# Fitting an antibody to ribosomal protein eL38

The target surface in question spans two helical stretches, a loop and the strand that follows it. It belongs to the large ribosomal subunit protein eL38 of Theileria parva, and the binder is an antibody Fv. Nothing here is measured: all structures and effects on binding are computed.

Target sequence: MPKELKELKDYLSVLKRPDARSVVVYKKKSKGGLLSTKFKVRCSRYLYTFSVPNQVKAAKVEATIPSHLEKKVITNKKN

Starting antibody: VH: EVQLVQSGAEVKKPGESLKISCKGSGYDFGFYEIGWVRQMPGKGLEWMGIIILALSLIRYSPSFQGQVTISADKSITTAYLQWSSLKASDTAMYYCARQDKDHGLDYWGQGTLVTVSS VL: DIVMTQTPLSSPVTLGQPASISCRSSQSLLDLDGTTSLSWLQQRPGQPPRLLIYDVSNLFSGVPDRFSGSGAGTDFTLKISRVEAEDVGVYYCMQHLGGRVTFGGGTKVEIK

Modelled complex:
């Protein structure tokens, strides 16, 4: 079941969980050309989503994904 | 302009404690990882462990678990490697390096030579 | 632990000639995202290591293109197309799969 995370500290707390398995970095271009990024953290029970609309902040958030977790980057050109 | 600057060389006696430092600059220190590497005189490289600064998590190589303590103070962008009781066999060069999922150990400090002798 | 085996132990080379270094891992270094967690380091005499190549074949920033990497799975090669005096030192392969790191034993490149 998806869960929305509102703050960076909540996202970092989820990444720290022993049951965190992977992060999918989903990048989508909006109609205005702005790039929005969602960080989807897979845990045992829930898929947690942290949405970061600012590109500069999103790049910093992406750097927080630890080297022991599986990371996948998906870029959506349309829609 | 990523830099890791380590504390100076140390000459110690067996049984003494020691804490060496690694100061990062030129990047957002708290968002990255720092690994520690030992190089014994005339020998190769040995990974000791990692601190994941964003998560405040520490992982040790099995060979070094219980032998050293890895820590950090993010407010002064500094990582630490610490011994409670040095042995002569701890004589080595110790490096810190930034650890990255894509690169591995990509930026290295200059090293801290630790000499432990009676 | 993933064991990294490096050959040769020493590679004396005439200036301007090529050098080739082999590295074998005890298990595949292929990650699920299709990348391979193998890098190459150079340690010049009296200096810290520096990163040369990551993901088998990608040159790190500031590394001259006379360095190249190749391989897949468990077998990897570093090549220097024309050895220069500044290339003297010890070269290490490094695996970092799953965030744990192990190194090859090193290969000393020297001018004969």
């Amino acid at each position: 079941m998806p869960k929305e995370l509102k703050e960076l500290k909540d996202y970092l707390s989820v990444l720290k969980r022993p049951d965190a398995r992977s992060v999918v970095v989903y990048k989508k271009k909006s109609k205005g050309g702005l790039l929005s990024t969602k960080f989807k953290v897979r845990c045992s029970r829930y898929l947690y989503t942290f949405s970061v609309p600012n590109q500069v902040k999103a790049a910093k958030v992406e750097a927080t994904i630890p080297s022991h977790l599986e990371k996948k980057v998906i870029t959506n050109k349309k829609n | 302009e990523v830099q890791l600057v380590q504390s100076g060389a140390e000459v110690k006696k067996p049984g003494e404690s020691l804490k060496i430092s690694c100061k990062g600059s030129g990047y957002d220190f708290g968002f990255y990882e720092i690994g520690w590497v030992r190089q014994m005189p005339g020998k190769g490289l040995e990974w000791m462990g990692i601190i994941i600064l964003a998560l405040s998590l520490i992982r040790y190589s099995p060979s070094f678990q219980g032998q050293v303590t890895i820590s950090a103070d993010k407010s002064i962008t500094t990582a630490y490697l610490q011994w409670s009781s040095l042995k002569a066999s701890d004589t080595a060069m110790y490096y810190c390096a930034r650890q990255d999922k894509d690169h591995g150990l990509d930026y290295w400090g200059q090293g801290t030579l630790v000499t432990v002798s009676s | 632990d993933i064991v990294m085996t490096q050959t040769p132990l020493s590679s004396p080379v005439t200036l301007g000639q090529p050098a080739s270094i082999s590295c074998r891992s005890s298990q595949s270094l292929l990650d699920l995202d299709g990348t391979t967690s193998l890098s190459w380091l150079q340690q010049r005499p009296g200096q810290p290591p520096r990163l040369l190549i990551y993901d088998v074949s990608n040159l790190f920033s500031g590394v001259p293109d006379r360095f190249s990497g190749s391989g897949a799975g468990t077998d990897f090669t570093l090549k220097i197309s024309r050895v220069e005096a500044e290339d003297v030192g010890v070269y290490y392969c490094m695996q970092h799969l799953g965030g744990r790191v192990t190194f090859g034993g090193g290969t000393k490149v020297e001018i004969k």

Numbering runs sequentially along each chain, not by an antibody scheme. Antibody residues are marked heavy-chain or light-chain; all others are the target's. Each variant is compared with the current lead, initially the starting antibody, which has no reliable modelled placement on the target.

1. What does heavy-chain L55→Y do in CDR-H2? Prediction: It binds worse, so the swap is dropped. Neither version settles into a dependable pose, leaving no contacts to explain the difference.

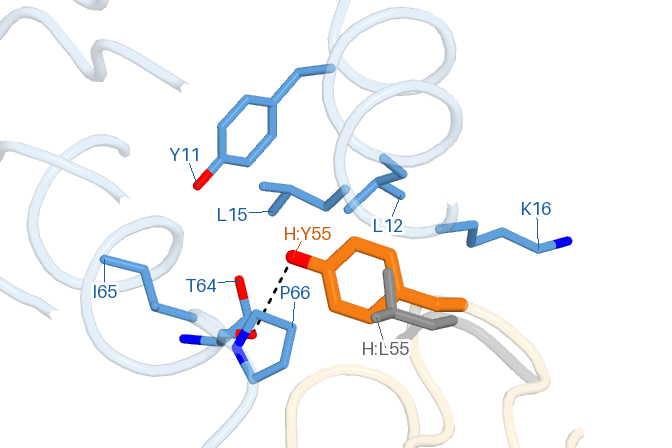
Heavy-chain L55→Y near target L12, L15, K16 and P66, with the old side chain gray, the new one orange and target residues blue. Throughout, dashed lines are the polar contacts of just the one model drawn; a bond that most other predictions lack is treated as absent in the text.

2. How does heavy-chain F31→L fare in CDR-H1? Prediction: Binding is about the same, and the lead is unchanged. The placement stays uncertain with either side chain.

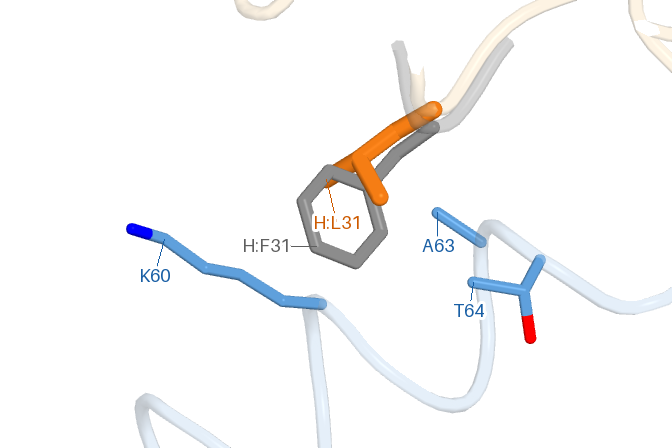
Heavy-chain F31→L beside target K60, A63 and T64.

3. What if heavy-chain F31→L comes with light-chain G98→R in CDR-L3? Prediction: The pair comes out ahead and becomes the current lead. A credible pose appears, with the leucine against K60 and A63 and the arginine forming a salt bridge to E70. Since the leucine alone changes little, the arginine probably makes the difference.

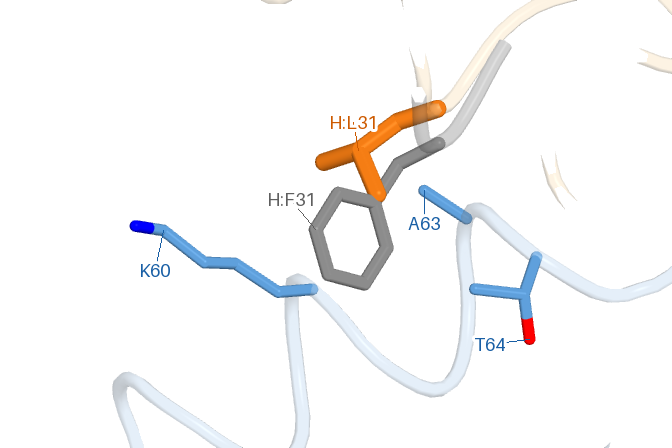
Heavy-chain F31→L in the paired variant, with target K60, A63 and T64.

4. How does heavy-chain L57→E affect CDR-H2? Prediction: The variant binds more weakly, and leucine stays. Both side chains rest against K16, but glutamate forms no salt bridge with it despite the opposite charge. Contacts with H68 and K72 even appear elsewhere, so the loss is unexplained.

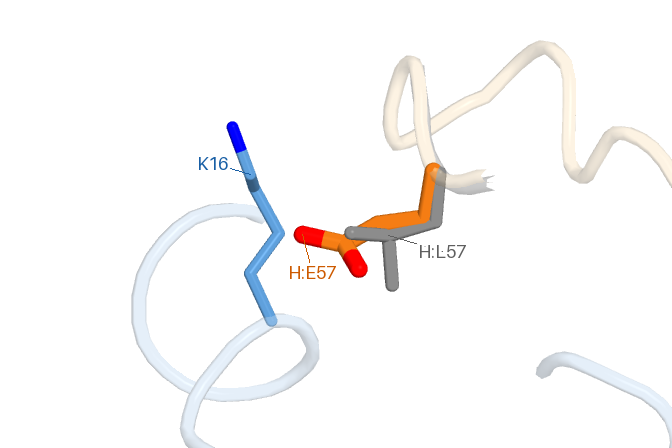
Heavy-chain L57→E next to target K16.

5. What follows from heavy-chain E33→S in CDR-H1 plus heavy-chain L55→Q? Prediction: Affinity decreases sharply, and neither is kept. In the lead, the glutamate hydrogen-bonds to the backbone and side chain of S67, while the leucine nestles among L12, L15, K16 and P66. The variant has no trustworthy pose. Shortening the hydrogen-bonding side chain or putting an amide on a greasy patch could each be responsible.

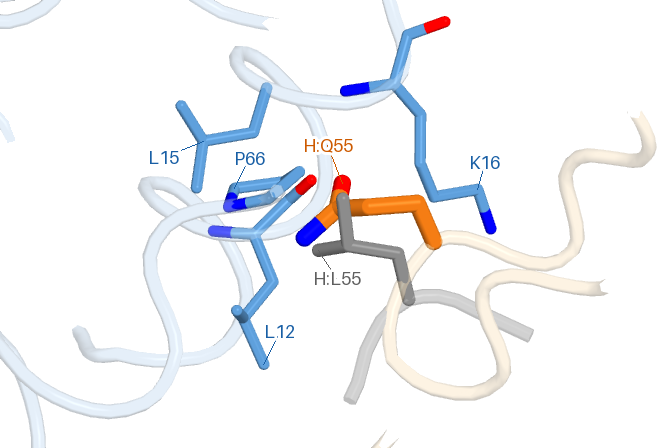
Heavy-chain L55→Q among target L12, L15, K16 and P66.

6. What happens with light-chain R98→L? Prediction: It binds better and takes the lead. Leucine gives up the salt bridge but still lies against E70, and light-chain D31 no longer holds its negative charge close to that glutamate. Relief of this repulsion may help. Meanwhile, heavy-chain L31 shifts from A63 to T64, and heavy-chain I52 gains contact with H68.

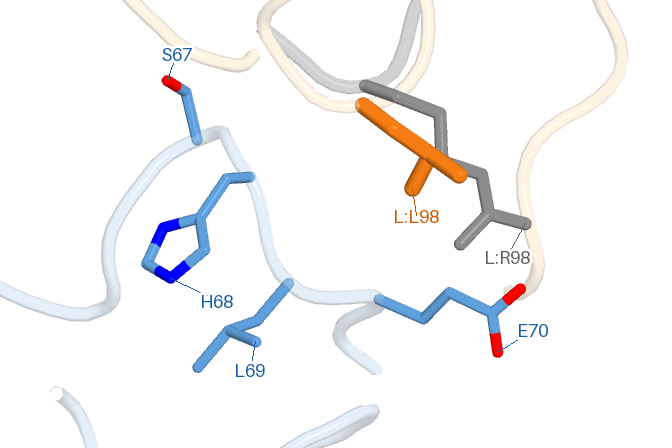
Light-chain R98→L alongside target S67 through E70.

7. How do light-chain D33→Q in CDR-L1 and light-chain G99→N in CDR-L3 work together? Prediction: They are very harmful and are discarded. The aspartate only grazes K71, whereas the glycine shares a backbone hydrogen bond with S67; after the swaps, the placement becomes uncertain. That close approach may need glycine's small size, though neither swap is tested alone.

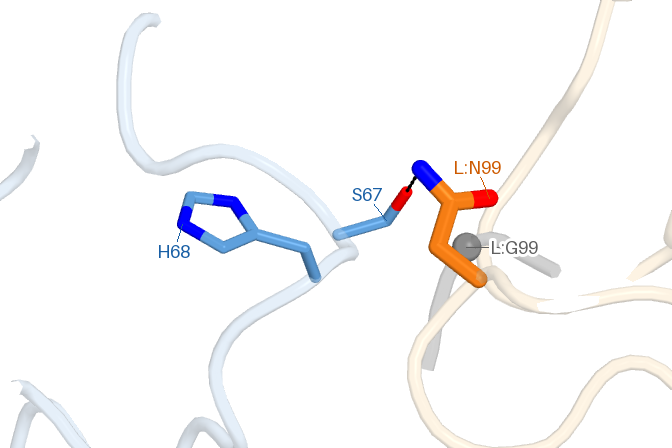
Light-chain G99→N near target S67 and H68.

8. What about heavy-chain I52→Q in CDR-H2 with light-chain L98→S? Prediction: The variant probably binds worse, so the lead stands. Isoleucine lies against P66 and H68; glutamine keeps P66 but trades H68 for T64, hydrogen-bonding to its backbone. Serine loses the leucine's contact with E70 and merely brushes S67 and H68. The lost packing may outweigh the new contacts.

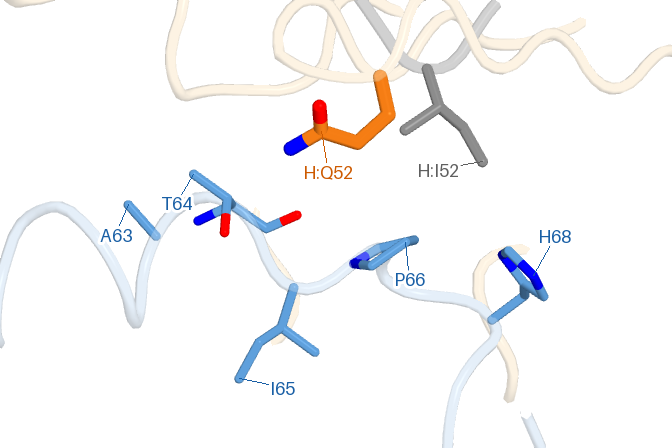
Heavy-chain I52→Q with target T64, P66 and H68.

9. Where do heavy-chain L31→W and L57→Q leave the design? Prediction: Far ahead, and both carry forward. Tryptophan keeps the leucine's contacts with K60 and T64 and also reaches L8 and V61. Nearby, heavy-chain D28 gains a salt bridge to K60, and heavy-chain Y32 meets T64. Glutamine replaces a faint touch on H68 with a hydrogen bond to the K16 backbone, while heavy-chain L55 loses its own bond to K16. Broader coverage of the helices plausibly helps, but the credit cannot be divided.

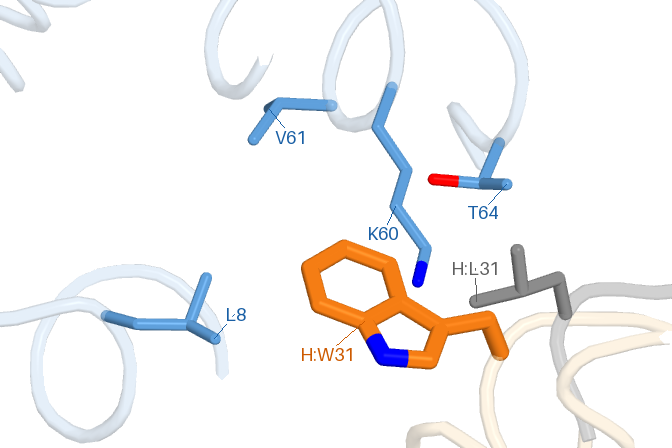
Heavy-chain L31→W amid target L8, K60, V61 and T64.

10. What comes of heavy-chain E33→V, heavy-chain I50→N and light-chain D33→Q? Prediction: Binding is far weaker, and all are rejected. In the lead, the glutamate hydrogen-bonds to S67, the CDR-H2 isoleucine skims it, and the aspartate pairs backbone to backbone with K71. No reliable pose remains. Valine's side chain cannot hydrogen-bond, which is one possible cause.

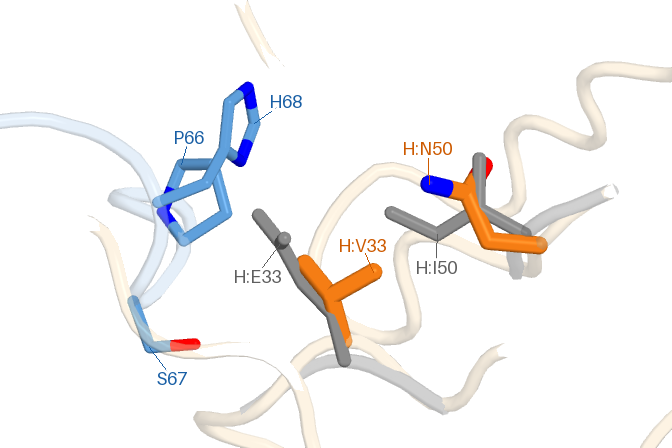
Heavy-chain E33→V and I50→N near target P66, S67 and H68, with the old binder overlaid on the new pose.

11. What is the effect of heavy-chain I52→K alone? Prediction: Affinity decreases greatly, so isoleucine remains. Its packing against P66 and H68 gives way to an uncertain placement. A long, charged side chain seems poorly suited to these rings.

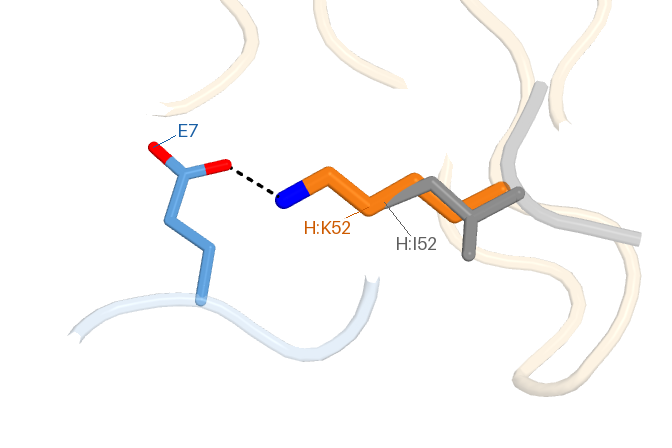
Heavy-chain I52→K and target E7, with the old binder overlaid on the new pose.

12. How does heavy-chain K101→R in CDR-H3 combine with light-chain L98→R? Prediction: The pair is harmless but no better, and is not adopted. The heavy-chain arginine keeps lysine's hydrogen bond to the L69 backbone and exchanges the S67 backbone for that of P66. The light-chain arginine restores the E70 salt bridge. Possibly offsetting this, light-chain D31 again sits near E70, and light-chain D33 loses its backbone bond to K71.

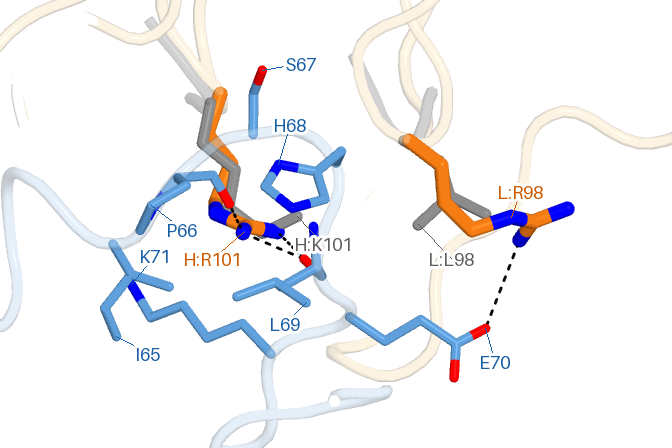
Heavy-chain K101→R and light-chain L98→R along target I65 through K71.

13. What do heavy-chain W31→L, A54→F and L55→Y do together? Prediction: The variant falls far behind and is set aside. It has no dependable pose, whereas the lead has tryptophan spanning L8 and T64, alanine just reaching L12, and leucine on the patch around L15. Losing the large ring, crowding CDR-H2 with aromatics, or both could explain this.

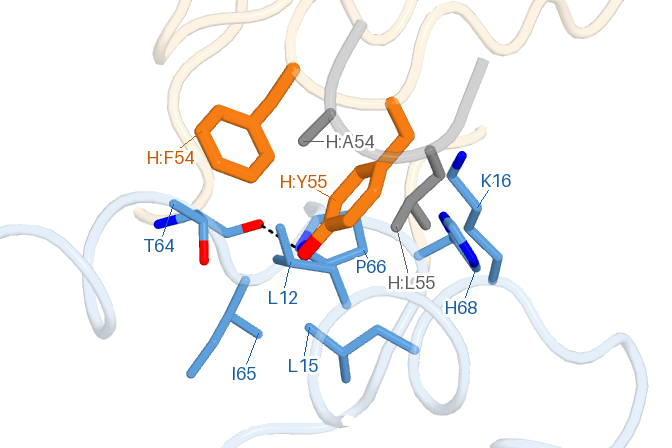
Heavy-chain A54→F and L55→Y near target L12, L15, K16 and P66.

14. What if heavy-chain K101→R and light-chain L98→R are joined by light-chain D33→N? Prediction: Affinity increases slightly, making this the current lead. The heavy-chain arginine bonds to the backbone of I65, P66 and L69, despite lying near positive K71, and the light-chain arginine bridges to E70. Where aspartate bonded to the K71 backbone, asparagine rests on K72 and bonds to the V73 backbone. Comparison with variant 12 suggests that this neutral amide tips the balance.

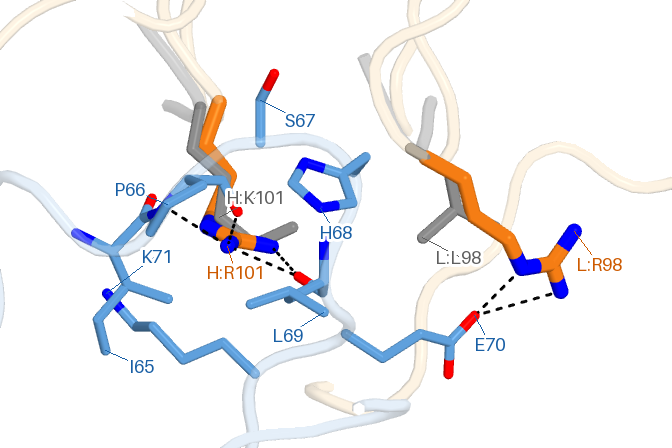
Heavy-chain K101→R and light-chain L98→R with target I65, P66, L69, E70 and K71.

15. How do heavy-chain W31→F and I52→H fare? Prediction: The variant binds far worse, and the lead holds. Phenylalanine retains K60 and T64 but misses L8. Histidine keeps P66 and bonds to the T64 backbone, but leaves H68. Heavy-chain Y32 and R101 also lose packing, on T64 and S67 respectively. Either swap could be loosening the fit.

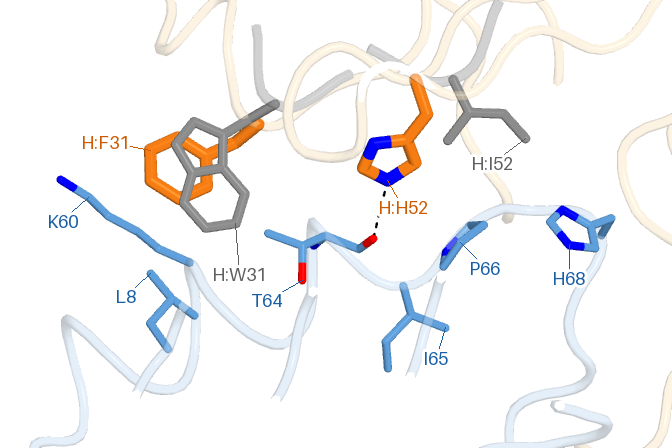
Heavy-chain W31→F and I52→H with target L8, K60, T64, P66 and H68.

16. And heavy-chain I52→H with light-chain S37→L in CDR-L1? Prediction: The pair is harmful and is left out. Histidine again trades H68 for T64, while heavy-chain W31 loses L8 and heavy-chain Q57 loses its bond to K16. Light-chain position 37 makes no lasting target contact in either form, so histidine is the likelier cause, though an indirect effect remains possible.

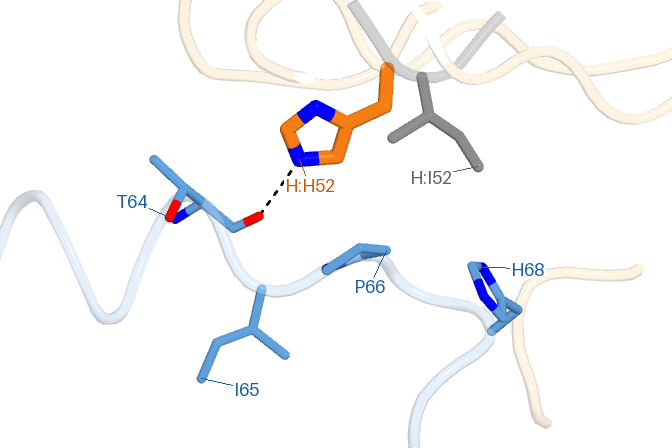
Heavy-chain I52→H beside target T64, I65, P66 and H68.

17. What does heavy-chain A54→I do in CDR-H2? Prediction: The variant binds slightly more tightly and becomes the lead. Alanine hardly reaches L12, whereas isoleucine sits against it, plausibly filling a small hydrophobic gap. Light-chain L32 also gains contact with K71.

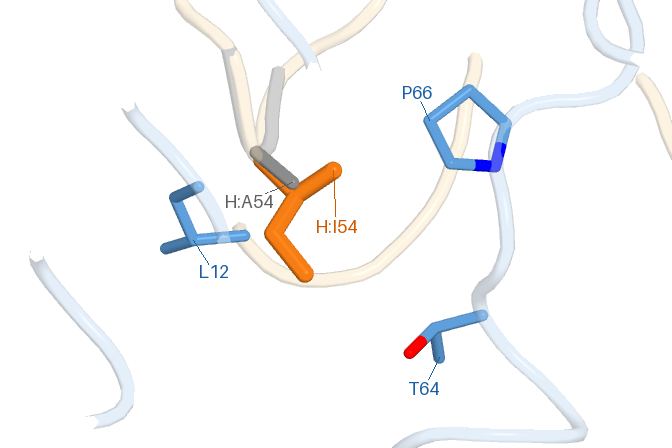
Heavy-chain A54→I near target L12, T64 and P66.

Variant 17 is the best overall, predicted to bind far better than the start and with a confidently modelled interface. It carries heavy-chain F31→W, A54→I, L57→Q and K101→R, plus light-chain D33→N and G98→R.

Final antibody: VH: EVQLVQSGAEVKKPGESLKISCKGSGYDFGWYEIGWVRQMPGKGLEWMGIIILILSQIRYSPSFQGQVTISADKSITTAYLQWSSLKASDTAMYYCARQDRDHGLDYWGQGTLVTVSS VL: DIVMTQTPLSSPVTLGQPASISCRSSQSLLDLNGTTSLSWLQQRPGQPPRLLIYDVSNLFSGVPDRFSGSGAGTDFTLKISRVEAEDVGVYYCMQHLRGRVTFGGGTKVEIK

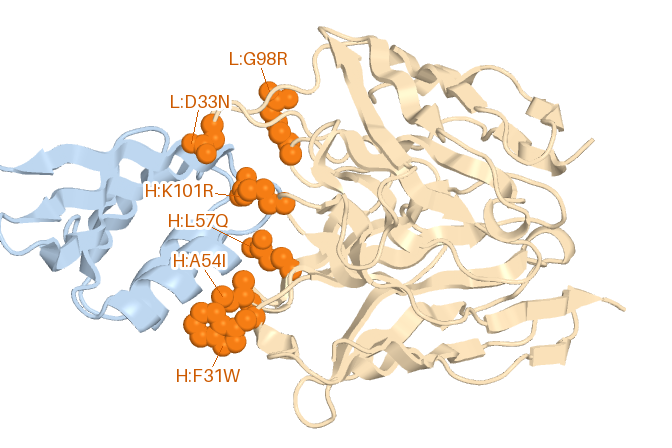
The whole final complex, with the target pale blue, the binder pale orange and side chains that differ from the start as orange spheres.

What does this target want from a binder? Over the helices and the adjoining loop, the predictions favor hydrophobic side chains: heavy-chain W31 across L8, K60 and T64, heavy-chain I54 and L55 around L12 and L15, and heavy-chain I52 against P66 and H68. Polar partners border them, with heavy-chain D28 pairing with K60 and heavy-chain Q57 bonding to the K16 backbone.

Along the loop and strand, they favor hydrogen bonds, largely to backbone: heavy-chain E33 and light-chain G99 at S67, a long donor at heavy-chain 101, and light-chain L32 and N33 along E70 to V73. Light-chain 98 appears to need enough reach to meet E70, but a salt bridge is optional.

The predictions argue against glutamate at heavy-chain 57, tyrosine at heavy-chain 55, and lysine or probably other polar residues at heavy-chain 52. Shrinking heavy-chain W31 or replacing heavy-chain E33 or light-chain G99 also looks risky, although that evidence comes only from combined swaps.